Engineer: Which surface of the target, a C39 family peptidase from Bacillota, does this 85-residue minibinder cover?

The target sequence is: MYYKNYVSQVDEKDCGVACLAMILKNFGSNVSLAYLRDISKTDKEGTTALGLVKTAELMGMETKAIRADSSLFDKDDIPYPFIAHIITEEKYFHYVTVVRKRGNKLFVADPDPTEKIKKYLSIHL

The starting binder is: EIILFFPPGEDDDDDDDDDDDESEESKARRRFLKRRNKFIKQLVKTYKEEKGYSDEEIMAIIASWFGDEKEIRRVVREGLRELNQ

Predicted complex (target, then binder):
Amino acid sequence: MYYKNYVSQVDEKDCGVACLAMILKNFGSNVSLAYLRDISKTDKEGTTALGLVKTAELMGMETKAIRADSSLFDKDDIPYPFIAHIITEEKYFHYVTVVRKRGNKLFVADPDPTEKIKKYLSIHL
Amino acid sequence: EIILFFPPGEDDDDDDDDDDDESEESKARRRFLKRRNKFIKQLVKTYKEEKGYSDEEIMAIIASWFGDEKEIRRVVREGLRELNQ
């Protein structure tokens, strides 16, 4: 499965910056993960939402961090793509890029190279 | 938690290219890239004036971060030229 703006993480700590790289690539800018790690203050524990927000704003975007339930995906005014911070089955936090919605399915780009591109029913994400 | 990303809104300076055939996505990409290029020029100034890097070193560094593309090289050269005024 293919997404032209896909960026995989290098290490497990990079999922946030890889998602941000996908957002930036969608808007026309390639930015290295090494640089994104540096300016977002990615460390061995990963990247904070604040770090991602600050980095995106430095690059020229406006951001809004919100808590949402599945009803979010029923709205037509959602600015795709966006980054979702999820809790995996193994109870650790992970970032994925939600690329778009088609019908009741979400197209999700997971920076984990073993997962890559997934389609989910919006009620299950 | 989710993080929504919005391209920058129109500035007063953004009126000079109003092509009705251009999609809203394309307009948003141009506004974003204008801001990205401004950030690159700020980096050029910092590395030249505060860190004392040569023009060649600055070009290599920026290209490593943003890609070695014609547009990136143009922006770096423009930033260096502005510093020599």
């Amino acid at each position: 499965m293919y997404y032209k703006n896909y960026v995989s993480q290098v290490d497990e700590k990079d999922c946030g910056v890889a998602c941000l790289a996908m957002i930036l690539k969608n808007f026309g800018s390639n930015v290295s993960l090494a640089y994104l790690r540096d300016i977002s203050k990615t460390d061995k524990e990963g990247t904070t939402a604040l770090g991602l927000v600050k980095t995106a704003e430095l690059m020229g975007m406006e951001t809004k961090a919100i808590r949402a339930d599945s009803s979010l995906f029923d709205k037509d005014d959602i600015p795709y793509p966006f980054i979702a911070h999820i809790i995996t089955e193994e109870k650790y936090f992970h970032y994925v890029t939600v690329v778009r919605k088609r019908g009741n399915k979400l197209f999700v780009a997971d920076p984990d190279p073993t997962e890559k591109i997934k389609k989910y029913l919006s009620i299950h994400l | 938690e989710i993080i929504l990303f919005f391209p920058p809104g129109e500035d007063d300076d953004d009126d000079d290219d109003d092509d009705d055939d251009e999609s809203e996505e394309s307009k948003a990409r141009r506004r974003f890239l204008k801001r990205r290029n401004k950030f690159i020029k700020q980096l050029v100034k910092t590395y030249k004036e505060e860190k004392g890097y040569s023009d060649e070193e600055i070009m290599a560094i920026i290209a490593s971060w943003f890609g070695d593309e014609k547009e990136i090289r143009r922006v770096v050269r423009e930033g260096l030229r502005e510093l020599n005024q």

Analyst: It covers a largely hydrophobic surface of strands, helices and loops. The binder's first strand makes backbone hydrogen bonds with target Lys64 and Ile66 on one side, and Ile83 and His85 on the other. Its helices cover the target from Leu24 to Tyr35 and around Met59. All structures and binding changes here are computed, not measured.

Engineer: What happens with F6Y and F39L together?

Analyst: Binder Phe6 lies against target Glu62 and Pro79, bonding to the Glu62 backbone, while Phe39, in the binder's first helix, meets target Tyr35, Leu58 and Met59. The pair is predicted to be strongly deleterious. No reliable bound structure emerges, and the added hydroxyl cannot be judged apart from the lost ring.

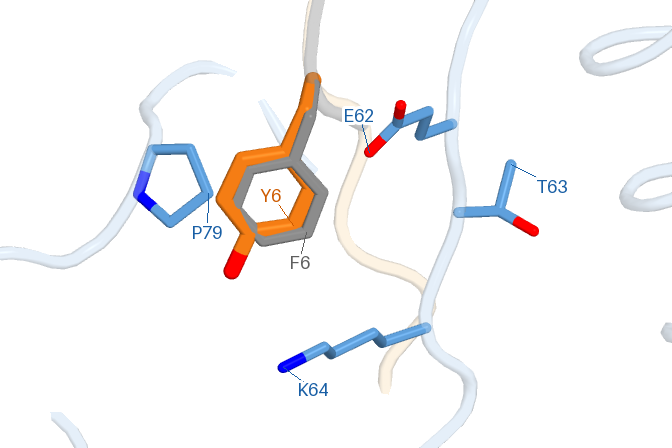
F6Y is shown near target Glu62, Thr63, Lys64 and Pro79, with the old side chain gray, the new one orange and target residues blue. Only one of the repeated predictions is pictured each time, with dashes for its possible hydrogen bonds; the discussion ignores those that don't recur across predictions.

Engineer: And L4F, in the binder's strand?

Analyst: Leu4 touches target Pro79 and Phe82 and pairs with the Lys64 backbone. Predicted affinity falls. Phenylalanine keeps those contacts and adds target Ile66 and Leu72, so the contacts alone do not explain the loss.

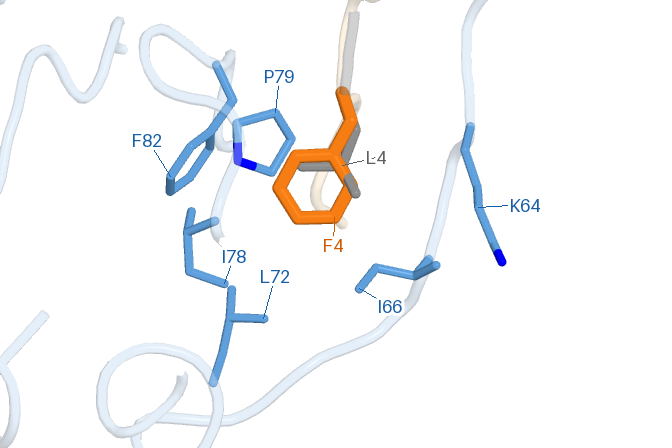
L4F is shown among target Lys64, Ile66, Leu72, Pro79 and Phe82.

Engineer: What about R29M with F32H, in the first helix?

Analyst: Binder Arg29 bonds to the backbone of target Asn26 and rests on Phe27. Binder Phe32 sits among target Leu24, Phe27, Ser29, Met59 and Met61. This step is computed to be highly unfavorable, leaving the binder's placement uncertain. Methionine cannot donate arginine's hydrogen bond, and histidine brings polarity to a greasy patch; either could matter.

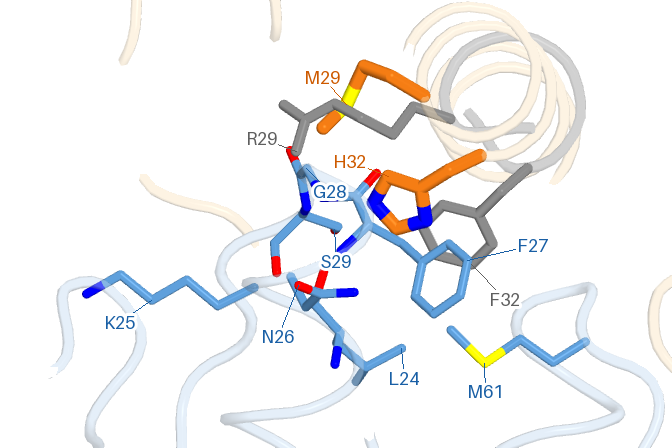
R29M and F32H are overlaid on the earlier design's pose, near target Leu24, Asn26, Phe27 and Met61.

Engineer: How does L43K fare?

Analyst: Leu43, in the same binder helix, only grazes target Tyr35. Predicted affinity falls sharply, and there is no dependable model of the complex. So small a contact hardly explains that; perhaps leucine supports the binder's own fold, where a charge would be costly.

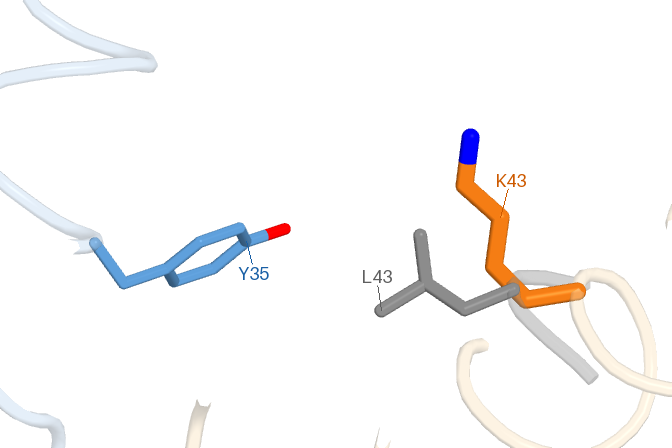
L43K is shown beside target Tyr35.

Engineer: What does I3E do in the strand?

Analyst: Binder Ile3 nestles against target Ala49, Leu52 and Val53 and pairs with the Ile83 backbone. The replacement is predicted to be severely deleterious. No clear binding mode remains, probably because burying a carboxylate among nonpolar side chains strips away its water without compensation.

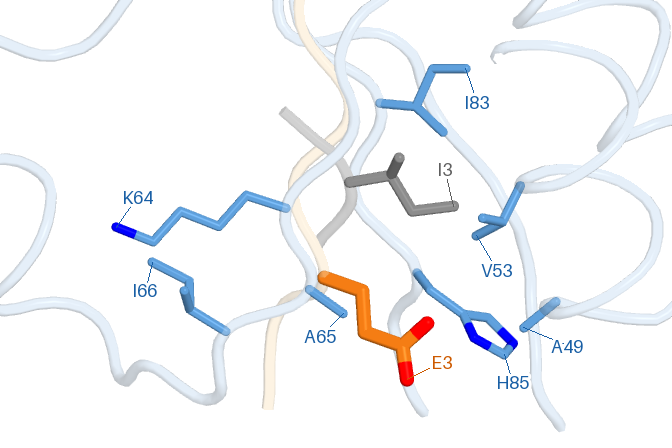
I3E is shown with target Ala49, Val53, Ile83 and His85.

Engineer: And F32W alone?

Analyst: Binder Phe32 occupies the patch between target Leu24, Phe27, Met59 and Met61. Tryptophan is computed to be very unfavorable, with no trustworthy placement. The larger ring may simply not fit.

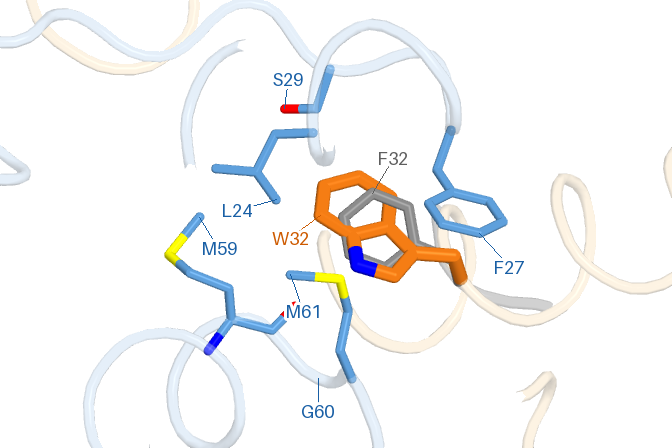
F32W is shown among target Leu24, Phe27, Ser29, Met59 and Met61.

Engineer: What about E1Q, at the start of the strand?

Analyst: Binder Glu1 makes a backbone hydrogen bond with target His85. Predicted affinity rises, and E1Q enters the parent sequence, the design on which new steps build. Glutamine keeps the same bond, so the contacts offer no explanation, though removing a negative charge may help.

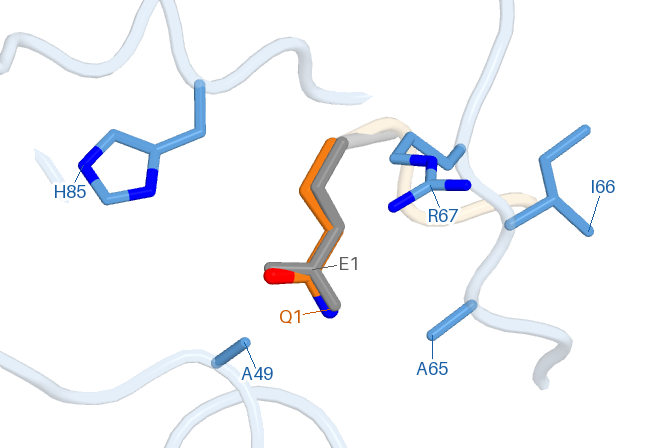
E1Q is shown near target Ala49, Ile66, Arg67 and His85.

Engineer: What follows from G9Y with W65H?

Analyst: Gly9, in a binder loop, brushes target Glu62. Trp65, in the binder's second helix, lies on target Tyr35 and bonds to the Ser32 backbone. The pair is predicted to be beneficial, and both join the parent sequence. The new residues keep those contacts, while binder Phe32 gains target Gly60. A subtle resettling is possible, but neither replacement can be credited alone.

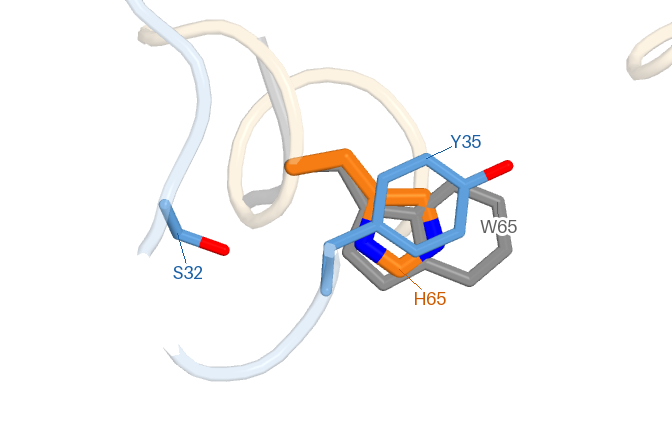
W65H is shown with target Ser32 and Tyr35.

Engineer: And R35V, in the first helix?

Analyst: Binder Arg35 rests against target Gly60. Predicted affinity falls. Valine scarcely reaches target Met59 and Gly60, and binder Phe32 and Arg36 lose their packing against target Gly60 and Ser29, respectively. A short, branched side chain may suit both the gap and the helix less well.

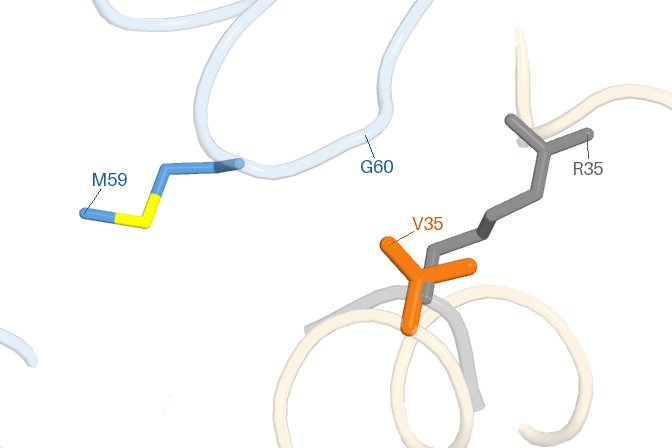
R35V is shown beside target Met59 and Gly60.

Engineer: How about F66L, in the second helix?

Analyst: Binder Phe66 spans target Val31, Tyr35 and Met59. The step is computed to be unfavorable. Leucine misses Met59, as binder Phe32 now does, and binder Arg36 loses its hydrogen bond and packing with target Ser29. The ring's reach seems to help seat both helices.

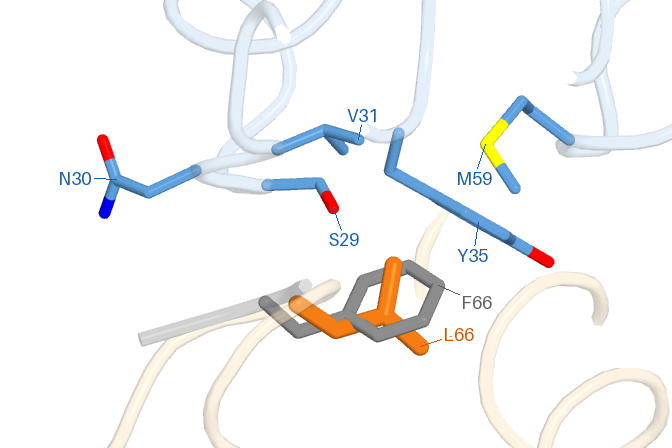
F66L is shown with target Ser29, Val31, Tyr35 and Met59.

Engineer: What does Y9F do?

Analyst: Binder Tyr9 has only a glancing contact with target Glu62. The replacement is predicted to be neutral, so tyrosine stays. Phenylalanine makes no lasting target contact, and the hydroxyl appears to contribute little here.

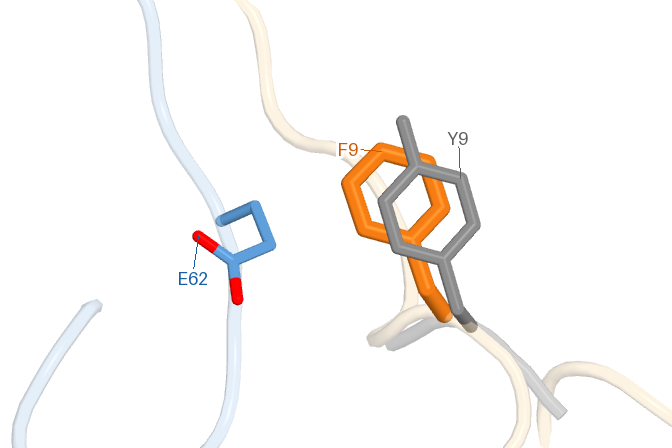
Y9F is shown near target Glu62.

Engineer: And H65V with F66Q?

Analyst: Binder His65 bonds to the target's Ser32 backbone and touches Tyr35, while binder Phe66 covers target Val31, Tyr35 and Met59. Predicted affinity falls steeply, with no credible bound arrangement. Glutamine may be too polar for that patch, or valine may weaken the helix; the step cannot separate them.

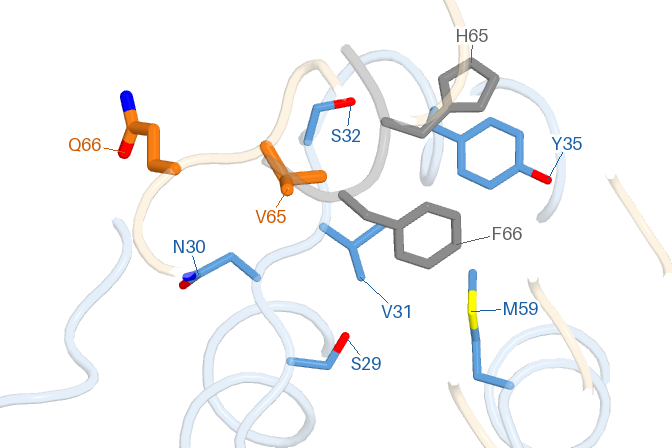
H65V and F66Q are overlaid on the earlier design's pose, near target Val31, Ser32, Tyr35 and Met59.

Engineer: What about Q1E with F6Y?

Analyst: Binder Gln1 pairs with target His85. Binder Phe6 pairs with target Glu62 and contacts it, Thr63 and Pro79. Together the replacements are predicted to be deleterious. Both backbone bonds persist, but tyrosine loses Thr63. Undoing E1Q could account for the decline, so tyrosine's own effect remains unknown.

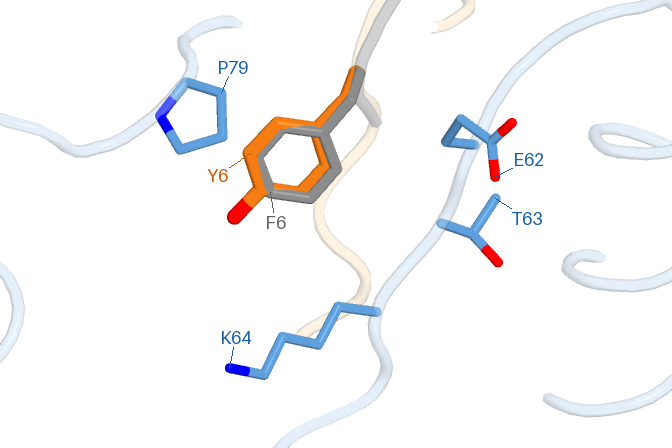
F6Y is shown with target Glu62, Thr63, Lys64 and Pro79.

Engineer: How do F5L and F6L fare together?

Analyst: Binder Phe5 reaches target Leu20, Ile23, Ala56, Thr63, Phe82 and Ile83, and binder Phe6 has the contacts just described. Predicted affinity is about unchanged, and the parent sequence stands. Leu5 retains only target Thr63 and Ile83, Leu6 only Pro79, and the first helix loses some packing too. The contacts do not explain this tolerance.

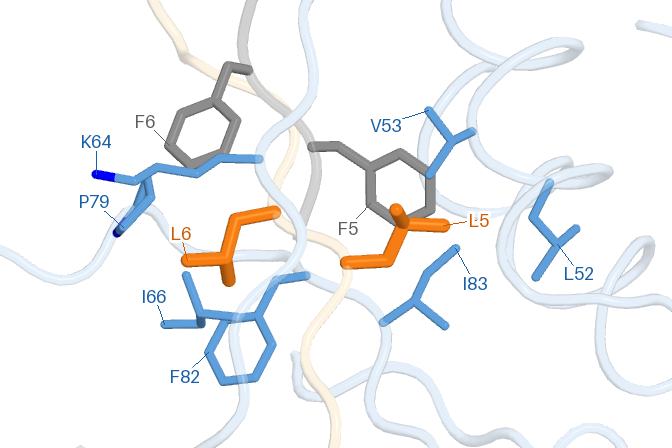
F5L and F6L are shown with the old binder overlaid on the new pose, near target Lys64, Pro79, Phe82 and Ile83.

Engineer: And L33V, in the first helix?

Analyst: Binder Leu33 lies over target Gly28. This is computed to be strongly unfavorable. Valine still touches Gly28, but binder Arg36 loses its hydrogen bond and packing with target Ser29. Branching near the backbone may disturb how the helix meets that loop.

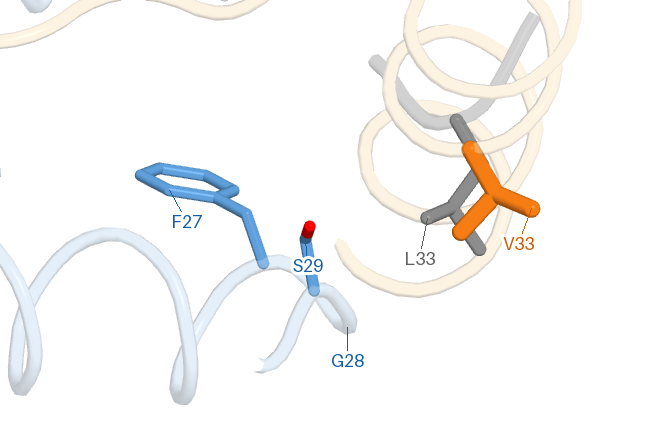
L33V is shown beside target Phe27, Gly28 and Ser29.

Engineer: What happens with F5Y and L43F?

Analyst: Binder Phe5 occupies the pocket around target Leu20, Ile23 and Ala56, and binder Leu43 skims target Tyr35. Predicted affinity falls a long way. Phe43 settles against Tyr35, while Tyr5 moves out to target Lys64, Ile66 and Pro79. The strand slips by one residue, with binder Ile2 leaving target Ile66 to pair with His85. The pocket may reject the hydroxyl, though L43F could also be responsible.

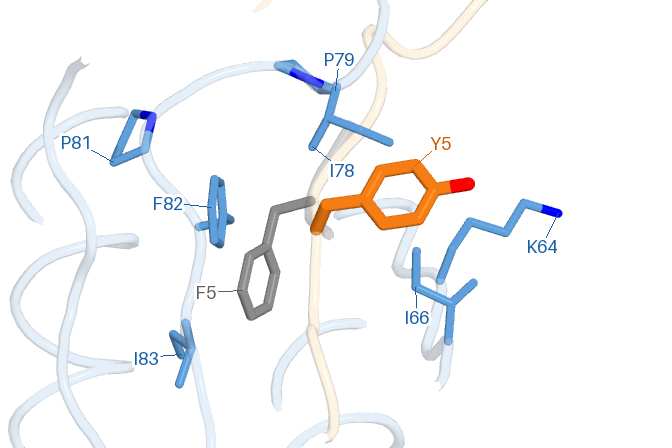
F5Y is shown with target Lys64, Ile66, Pro79, Phe82 and Ile83.

Engineer: How about L4M?

Analyst: Binder Leu4 contacts target Pro79 and Phe82 and pairs with Lys64. The step is predicted to be neutral and is not kept. Methionine retains the backbone bond and Pro79, trading Phe82 for packing against target Lys64 and Ile66, apparently an even exchange.

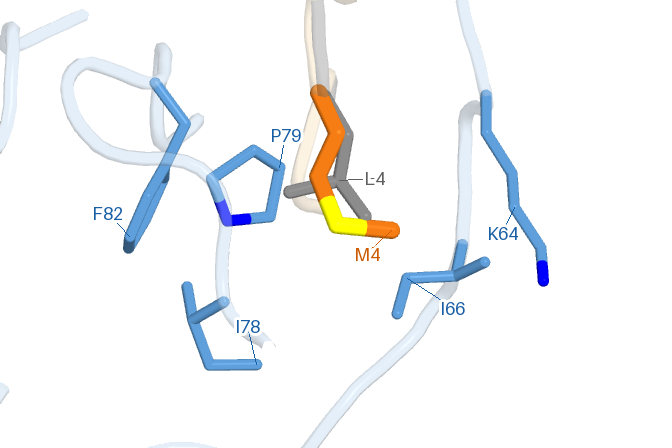
L4M is shown among target Lys64, Ile66, Pro79 and Phe82.

Engineer: And I2G?

Analyst: Binder Ile2 pairs with target Ile66 and sits against it, Phe82 and Ala84. Predicted affinity rises, and I2G enters the parent sequence. The strand shifts by one residue: Gly2 pairs with target His85, binder Ile3 with target Ile66, and binder Gln1 bonds to the backbones of target Ala68 and Leu125. Glycine probably favors this alignment, which adds hydrogen bonds while Ile3 refills the vacated site.

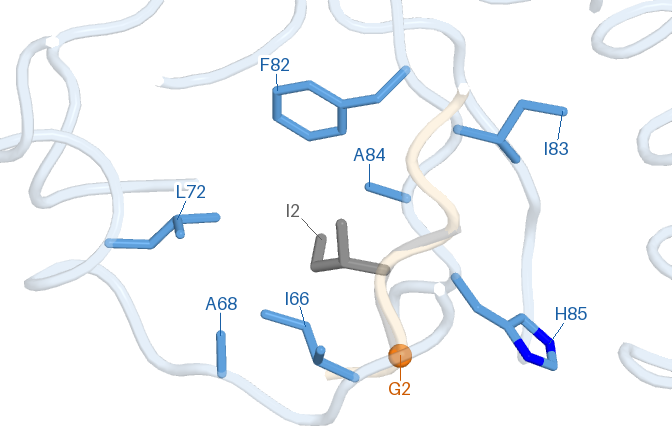
I2G is shown with target Ile66, Ala68, Phe82, Ala84 and His85.

Engineer: Which design is best overall?

Analyst: The one carrying E1Q, I2G, G9Y and W65H. Its predicted affinity is far above the starting binder's, and its interface is modelled with confidence.

Its sequence is: QGILFFPPYEDDDDDDDDDDDESEESKARRRFLKRRNKFIKQLVKTYKEEKGYSDEEIMAIIASHFGDEKEIRRVVREGLRELNQ

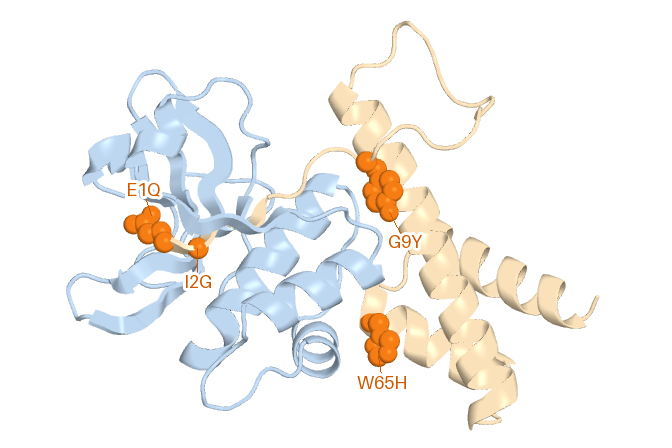
The whole final complex shows the target in pale blue and the binder in pale orange, with side chains that differ from the start as orange spheres.

Engineer: What does this target want from a binder?

Analyst: The predictions favor a strand bonded along both edges, beginning with uncharged Gln1 and small Gly2 and continuing with hydrophobic residues. In the shifted alignment, binder Ile3 meets target Ile66 and Phe82, binder Leu4 meets target Leu52 and Val53, binder Phe5 lies by target Pro79, and binder Phe6 fills the target's Leu20 and Ile23 pocket. Earlier strand lessons therefore probably belong to those target sites more than to binder position numbers.

On the helices, the predictions favor binder Phe32 and Phe66 on hydrophobic patches, leucines at 33 and 43, and a long Arg35. Binder Phe39 covers target Leu58 and Met59, while binder Arg29, Arg36, His65 and loop residue Glu69 hydrogen-bond along the target from Asn26 to Ser32. They disfavor a charge facing target Leu52 and Val53 and, in the binder, lysine at 43, tryptophan at 32, leucine at 66 and valine at 33 or 35.